Researcher: The binder covers a mostly helical, largely nonpolar face of the Neck protein, edged by strands and loops.

The target sequence is: MRMATIKEALDNVTAFVNGFEGEIQNTMDSNKSLVREFVTEQLYSGVNGNDKPLRPTYLNDPWFATDEAGKWKNNAKGYAKMKKRITKPTPSFQGYPARDIYTPNLIITGEFYDSIRVSSSSKGLKIETRGSDIGPDIERKYGSAILGVGGKSREYFLKYVLNPALKNYFSKFGVL

The starting 68-residue minibinder is: MEEYILLGAEIAANAPPPEAINKVHELYSKFLDNIYLGFKLFVGKEEFKKIKEKADEIFEEYKRKHAN

Computed backbone of the complex, before any changes:
Amino acid sequence: MRMATIKEALDNVTAFVNGFEGEIQNTMDSNKSLVREFVTEQLYSGVNGNDKPLRPTYLNDPWFATDEAGKWKNNAKGYAKMKKRITKPTPSFQGYPARDIYTPNLIITGEFYDSIRVSSSSKGLKIETRGSDIGPDIERKYGSAILGVGGKSREYFLKYVLNPALKNYFSKFGVL
Amino acid sequence: MEEYILLGAEIAANAPPPEAINKVHELYSKFLDNIYLGFKLFVGKEEFKKIKEKADEIFEEYKRKHAN
């Protein structure tokens, strides 16, 4: 086995770096649906991408004082009971606790949840709403962090998806 | 993630001849900048900057060992 030239050694490091970058890119591209699930499970637990509960709570939401609330006018407690029944609080798979019943989860029929899309570009993954009239109004009311990736979701992705992929990459490379 | 970025820096710093270290460091530093774009949903900017600083120190330690 002969010694590599400086050019051959630099080419080998370049190939290692490109393979590492490619592994990360492929992992992100292959897991767009999981990232979408992070966001929808966060919302179902009543939290945003900053790990903050969605606010206002039903008890503090001025909507219930308006005619737009219809049969729920002045009855946020009844509304919360209805939401408990149709969207039973449960812990998320990535580790967020079950939603408090007075905390919103932004779901009745699922139209907003269905509008959430994850796409990739040269600047990484992007999470946005598409094809829904209500998305901008919801973001305005609850903040853009509702489309963010929270801490427990990031921990889950790193532990169960990215780190195993990287471990496999280093194993195949033979740890130079 | 941090452990693999640092392991990659150790490999990249030690595999080629010592004369190549400045170019290898440049390659790896640019690579980390590109990696941040893919990771930014999952890692804070300041958190990744700290990881990159640790990787840069691995290269600087190698340079010190072979410069003197």

Modeller: Every structure and binding effect here comes from computation, with no experiment behind it. Each mutant is compared with the template, the best design so far.

Researcher: Binder Tyr4 rests on target Asn163, Leu166, Lys167 and Phe170, and binder Phe42 on target Met28, Val35, Leu125, Val149 and Phe157. Any binding benefit from Tyr4 to Trp with Phe42 to Arg?

Modeller: None. The pair is a large predicted liability, with no reliable placement on the target. Burying arginine's charge in a greasy pocket is probably costly, though either swap could contribute.

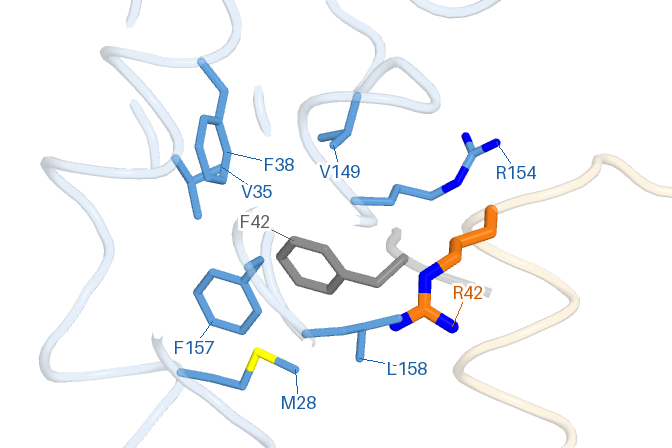
Phe42 to Arg, overlaid on the template, with the old side chain gray, the new one orange and target residues, including Met28 and Phe157, blue. Throughout, dashed lines are the polar contacts of just the one model drawn; the description keeps to bonds found in a majority of the models.

Researcher: Binder Phe39, in helix 2, contacts target Ile24, Met28 and Leu162. Does Phe39 to Pro with Tyr4 to Phe leave binding unchanged?

Modeller: No, predicted binding falls sharply, and the docking becomes uncertain. Proline may disrupt the helix, but its effect is not separated from losing the tyrosine hydroxyl.

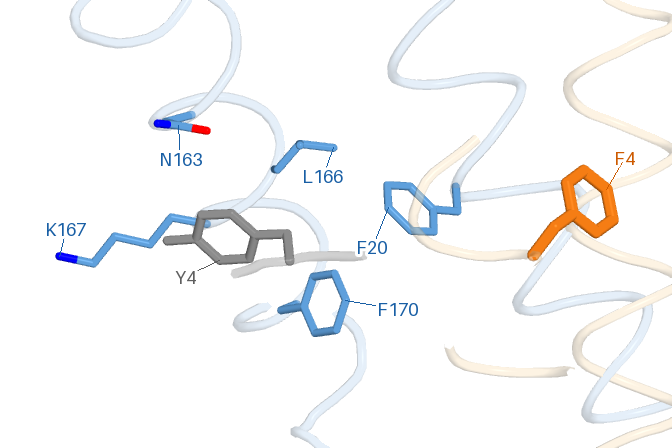
Tyr4 to Phe, overlaid near target Asn163, Leu166 and Phe170.

Researcher: Binder Leu37 only grazes target Lys123. After Leu37 to Arg with Tyr4 to Ala, does binding go down?

Modeller: Yes, predicted binding drops. Arg37 brushes target Lys123 and Gly124, while Ala4 keeps target Leu166 and Phe170 but loses Asn163 and Lys167. That thinner packing may contribute.

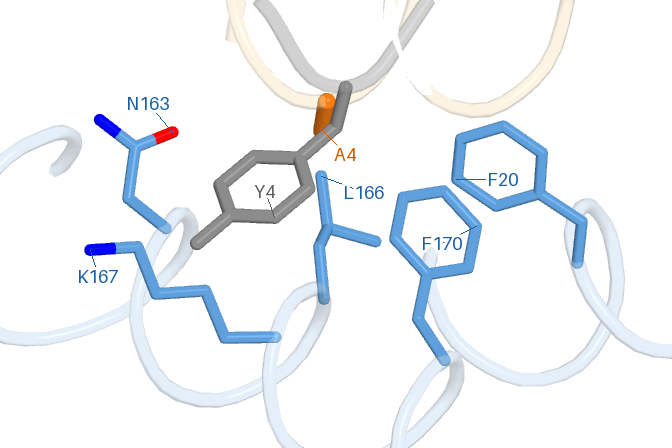
Tyr4 to Ala beside target Leu166, Lys167 and Phe170.

Researcher: Any benefit from Leu37 to Gln alone, at that same glancing contact?

Modeller: No predicted benefit, no harm. Glutamine just skims target Lys123 and Gly124, suggesting a tolerant edge position.

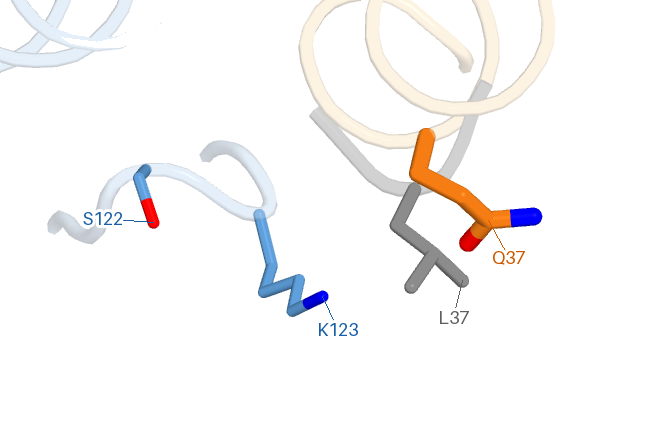
Leu37 to Gln near target Ser122 and Lys123.

Researcher: Binder Phe31, in helix 2, lies against target Val17 and Phe20. Does Phe31 to Ser leave binding unchanged?

Modeller: No, predicted binding rises greatly, and this becomes the template. Ser31 hydrogen-bonds to target Glu21. Binder Ile5 and Ile11 gain target Phe20 and Phe16 respectively, and binder Glu19 replaces Pro17 against target Ile6. A small hydroxyl suits the carboxylate, and removing the ring may let helix 1 settle closer.

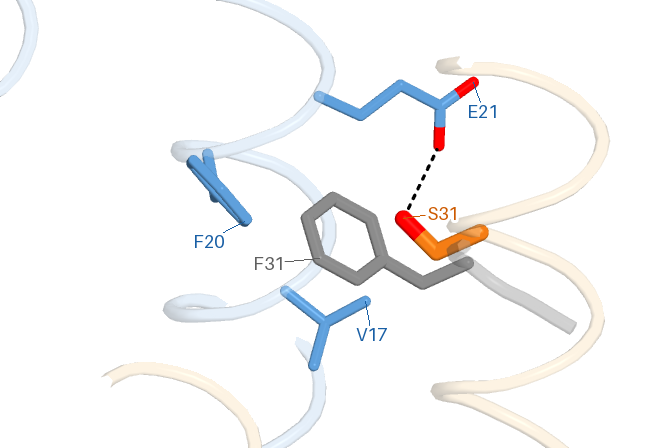
Phe31 to Ser beside target Val17, Phe20 and Glu21.

Researcher: Binder Lys23 touches target Leu10, and the pocket around binder Phe42 now includes target Arg154. After Lys23 to Tyr with Phe42 to Trp, does binding go down?

Modeller: Yes, steeply in the prediction, with no dependable bound arrangement. Tryptophan may be too bulky for the pocket, although Tyr23 could share the blame.

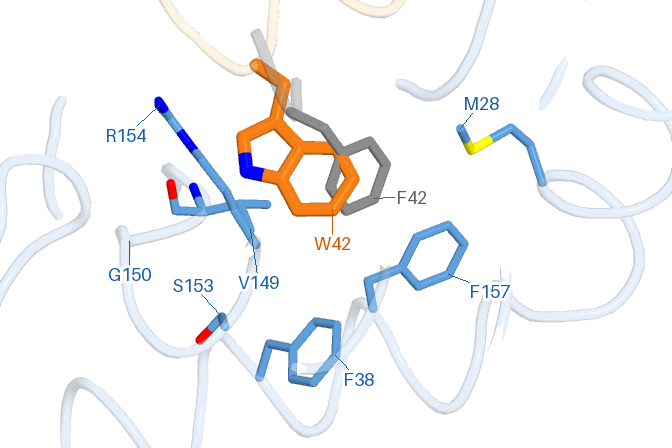
Phe42 to Trp, overlaid near target Met28, Val149 and Phe157.

Researcher: Binder Leu7, in helix 1, meets target Phe170 and Leu176. Any benefit from Leu7 to Ala?

Modeller: Neither benefit nor harm is predicted. Alanine keeps both contacts, so the longer chain seems dispensable. The template retains leucine.

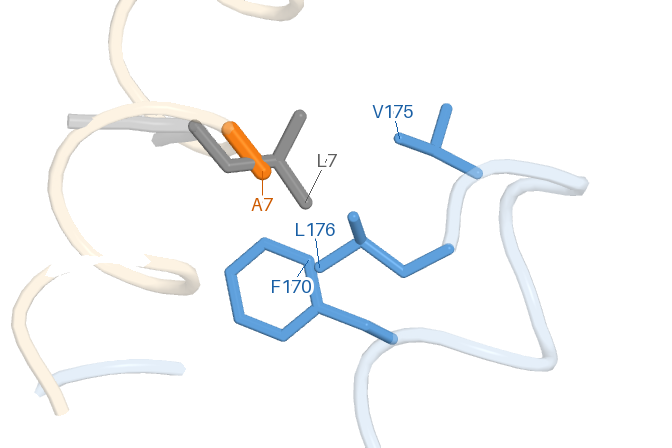
Leu7 to Ala beside target Phe170, Val175 and Leu176.

Researcher: Binder Tyr28, in helix 2, leans on target Val17. Does Tyr28 to Leu leave binding unchanged?

Modeller: No, modelled binding is far weaker. Leucine still touches Val17, and binder Pro17 gains target Ile6 and Ala9, so the contacts don't explain the loss.

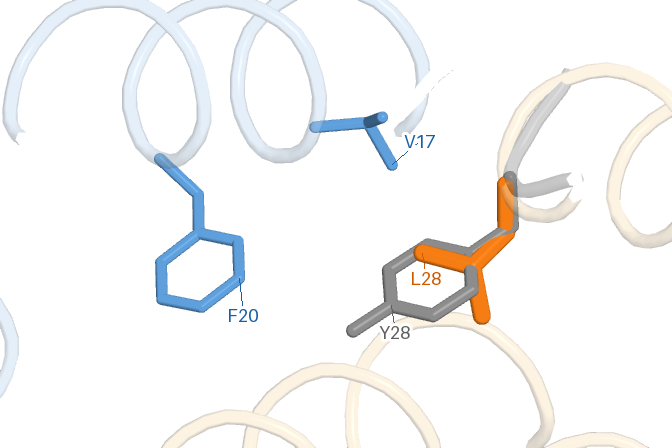
Tyr28 to Leu beside target Val17 and Phe20.

Researcher: Binder Gly38, in helix 2, scarcely reaches target Met28 and Gly124. After Gly38 to Phe, does binding go down?

Modeller: No, predicted binding stays about level, so glycine remains. The ring meets target Gln25, Met28 and Gly124. Binder Leu27 gains target Val17 while binder Leu41 loses target Val149, so gains and losses may cancel.

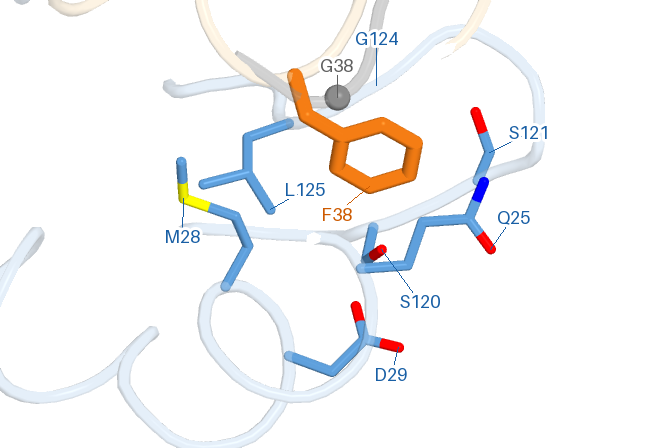
Gly38 to Phe near target Gln25, Met28 and Gly124.

Researcher: In the template, binder Leu27 lightly touches target Thr14 and Val17. Any benefit from Leu27 to Lys?

Modeller: None. It's a severe predicted liability, leaving no trustworthy complex. A long, positively charged chain may suit this spot poorly, but such light contacts don't explain the size of the drop.

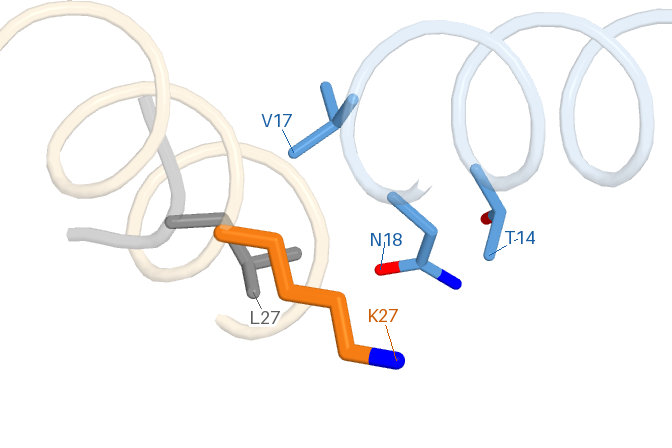
Leu27 to Lys near target Thr14, Val17 and Asn18.

Researcher: Binder Pro16, in the loop between the helices, sits on target Val13, and binder Gly38 still makes little contact. Does Pro16 to Val with Gly38 to Asn leave binding unchanged?

Modeller: No, predicted binding goes up, and both swaps enter the template. Val16 meets target Ala9, and Asn38 meets target Gln25. Binder Met1, Pro17 and Leu27 gain target Ile24, Ile6 and Val17 respectively. A freer loop or an amide beside a polar neighbour could help, but neither is isolated.

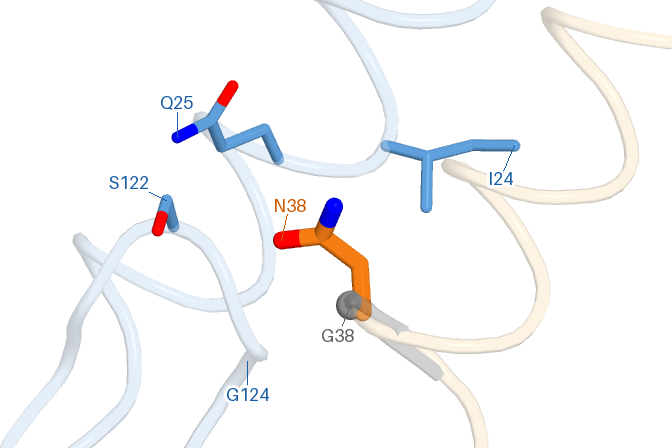
Gly38 to Asn near target Ile24, Gln25 and Ser122.

Researcher: Binder Asn38 now touches target Gln25, and binder Phe39 touches target Met28, Leu158 and Leu162. After Asn38 to Gln with Phe39 to Leu, does binding go down?

Modeller: No, predicted binding goes up instead, and both are carried forward. Gln38 keeps Gln25 and hydrogen-bonds to the backbone of target Ser121 and Ser122. Leu39 fits against target Ile24, Met28 and Leu162. Binder Phe42 regains target Leu125, though binder Met1 and Tyr4 lose target Ile24 and Phe20 respectively. Glutamine's extra reach and leucine's smaller bulk may both help.

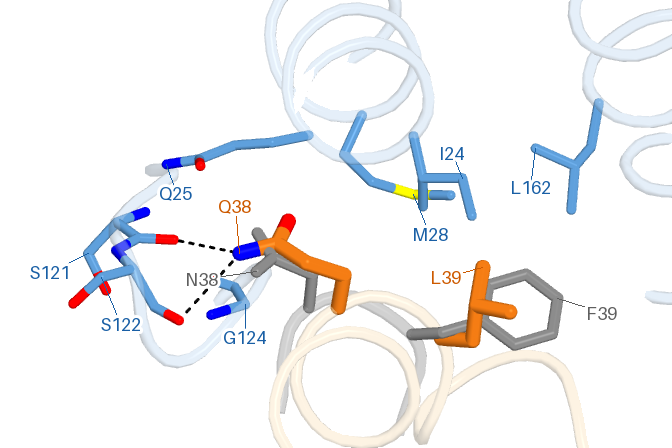
Asn38 to Gln and Phe39 to Leu near target Gln25, Met28, Ser121 and Ser122.

Researcher: Binder Ile11 contacts target Phe16, Phe170 and Val175, while binder Leu27 rests on target Thr14 and Val17. Any benefit from Ile11 to Val with Leu27 to Glu?

Modeller: No benefit and no harm in the prediction, so the template stands. Val11 loses Phe170, and Glu27 loses Val17 but hydrogen-bonds to Thr14. Binder Val16 replaces Ala15 against target Val13. The new bond may offset the lost packing.

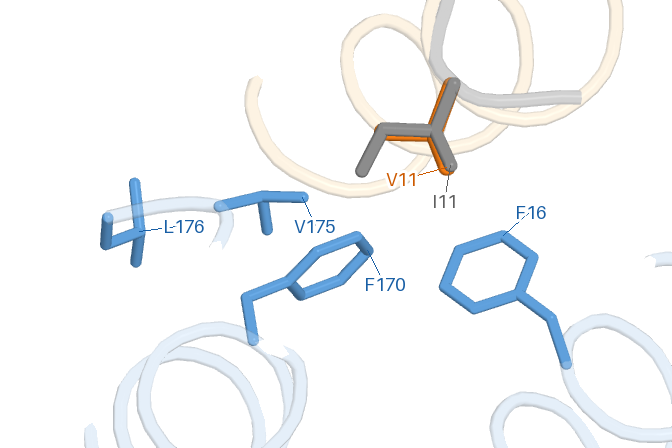
Ile11 to Val beside target Phe16, Phe170 and Val175.

Researcher: Binder Ser31 hydrogen-bonds to target Glu21. Does Ser31 to Arg leave binding unchanged?

Modeller: No, computed binding drops heavily. Arg31 finds no stable partner, binder Leu27 and Leu39 lose target Val17 and Leu162 respectively, and binder Leu41 loses its backbone hydrogen bond to target Arg154. Despite a charge complementary to glutamate, arginine is probably too large here.

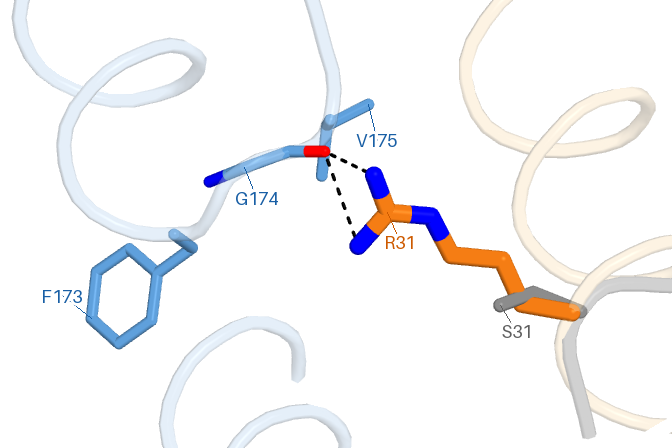
Ser31 to Arg, with the template overlaid on the mutant's pose, near target Phe173, Gly174 and Val175.

Researcher: Binder Phe42, in the loop after helix 2, nestles among target Met28, Val35, Leu125, Val149, Arg154 and Phe157. After Phe42 to Tyr, does binding go down?

Modeller: Yes, predicted binding falls a long way, with no convincing docked structure. Only a hydroxyl is added, suggesting that the pocket lacks room or a polar partner for it. That fits the arginine and tryptophan mutants too.

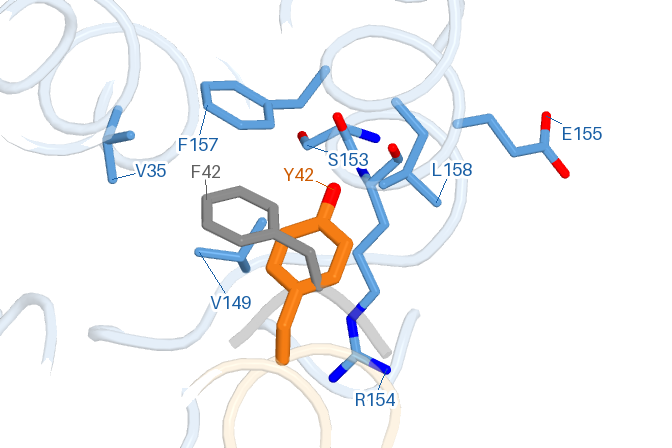
Phe42 to Tyr, overlaid near target Val35, Val149 and Phe157.

Researcher: Which design comes out best overall?

Modeller: The one carrying Pro16 to Val, Phe31 to Ser, Gly38 to Gln and Phe39 to Leu, with far better predicted binding than the start.

Its sequence is: MEEYILLGAEIAANAVPPEAINKVHELYSKSLDNIYLQLKLFVGKEEFKKIKEKADEIFEEYKRKHAN

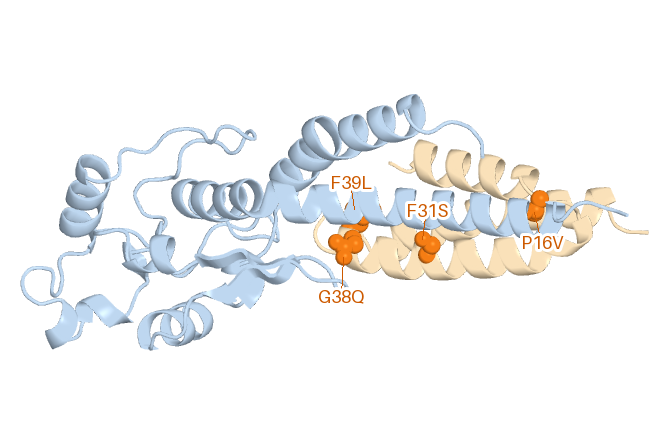
The final complex, with the target pale blue, the binder pale orange and side chains that differ from the start as orange spheres.

Researcher: What does this target want from a binder?

Modeller: The predictions favor close nonpolar packing with a few well-placed hydrogen bonds. On the binder, that means phenylalanine at 42 for the hydrophobic pocket, tyrosine at 28 against target Val17 and Phe20, and probably Tyr4 along target Leu166 and Phe170. Position 31 suits a small polar residue that bonds to target Glu21. Gln38 and Leu39 are favored together, one reaching the target's loop backbone and the other its nonpolar helices. Binder positions 7 and 37 appear more forgiving.

The predictions argue against bulk at 31, lysine at 27, leucine at 28, and larger or more polar side chains at 42. Proline within helix 2 is also suspect, though that evidence comes from a paired swap.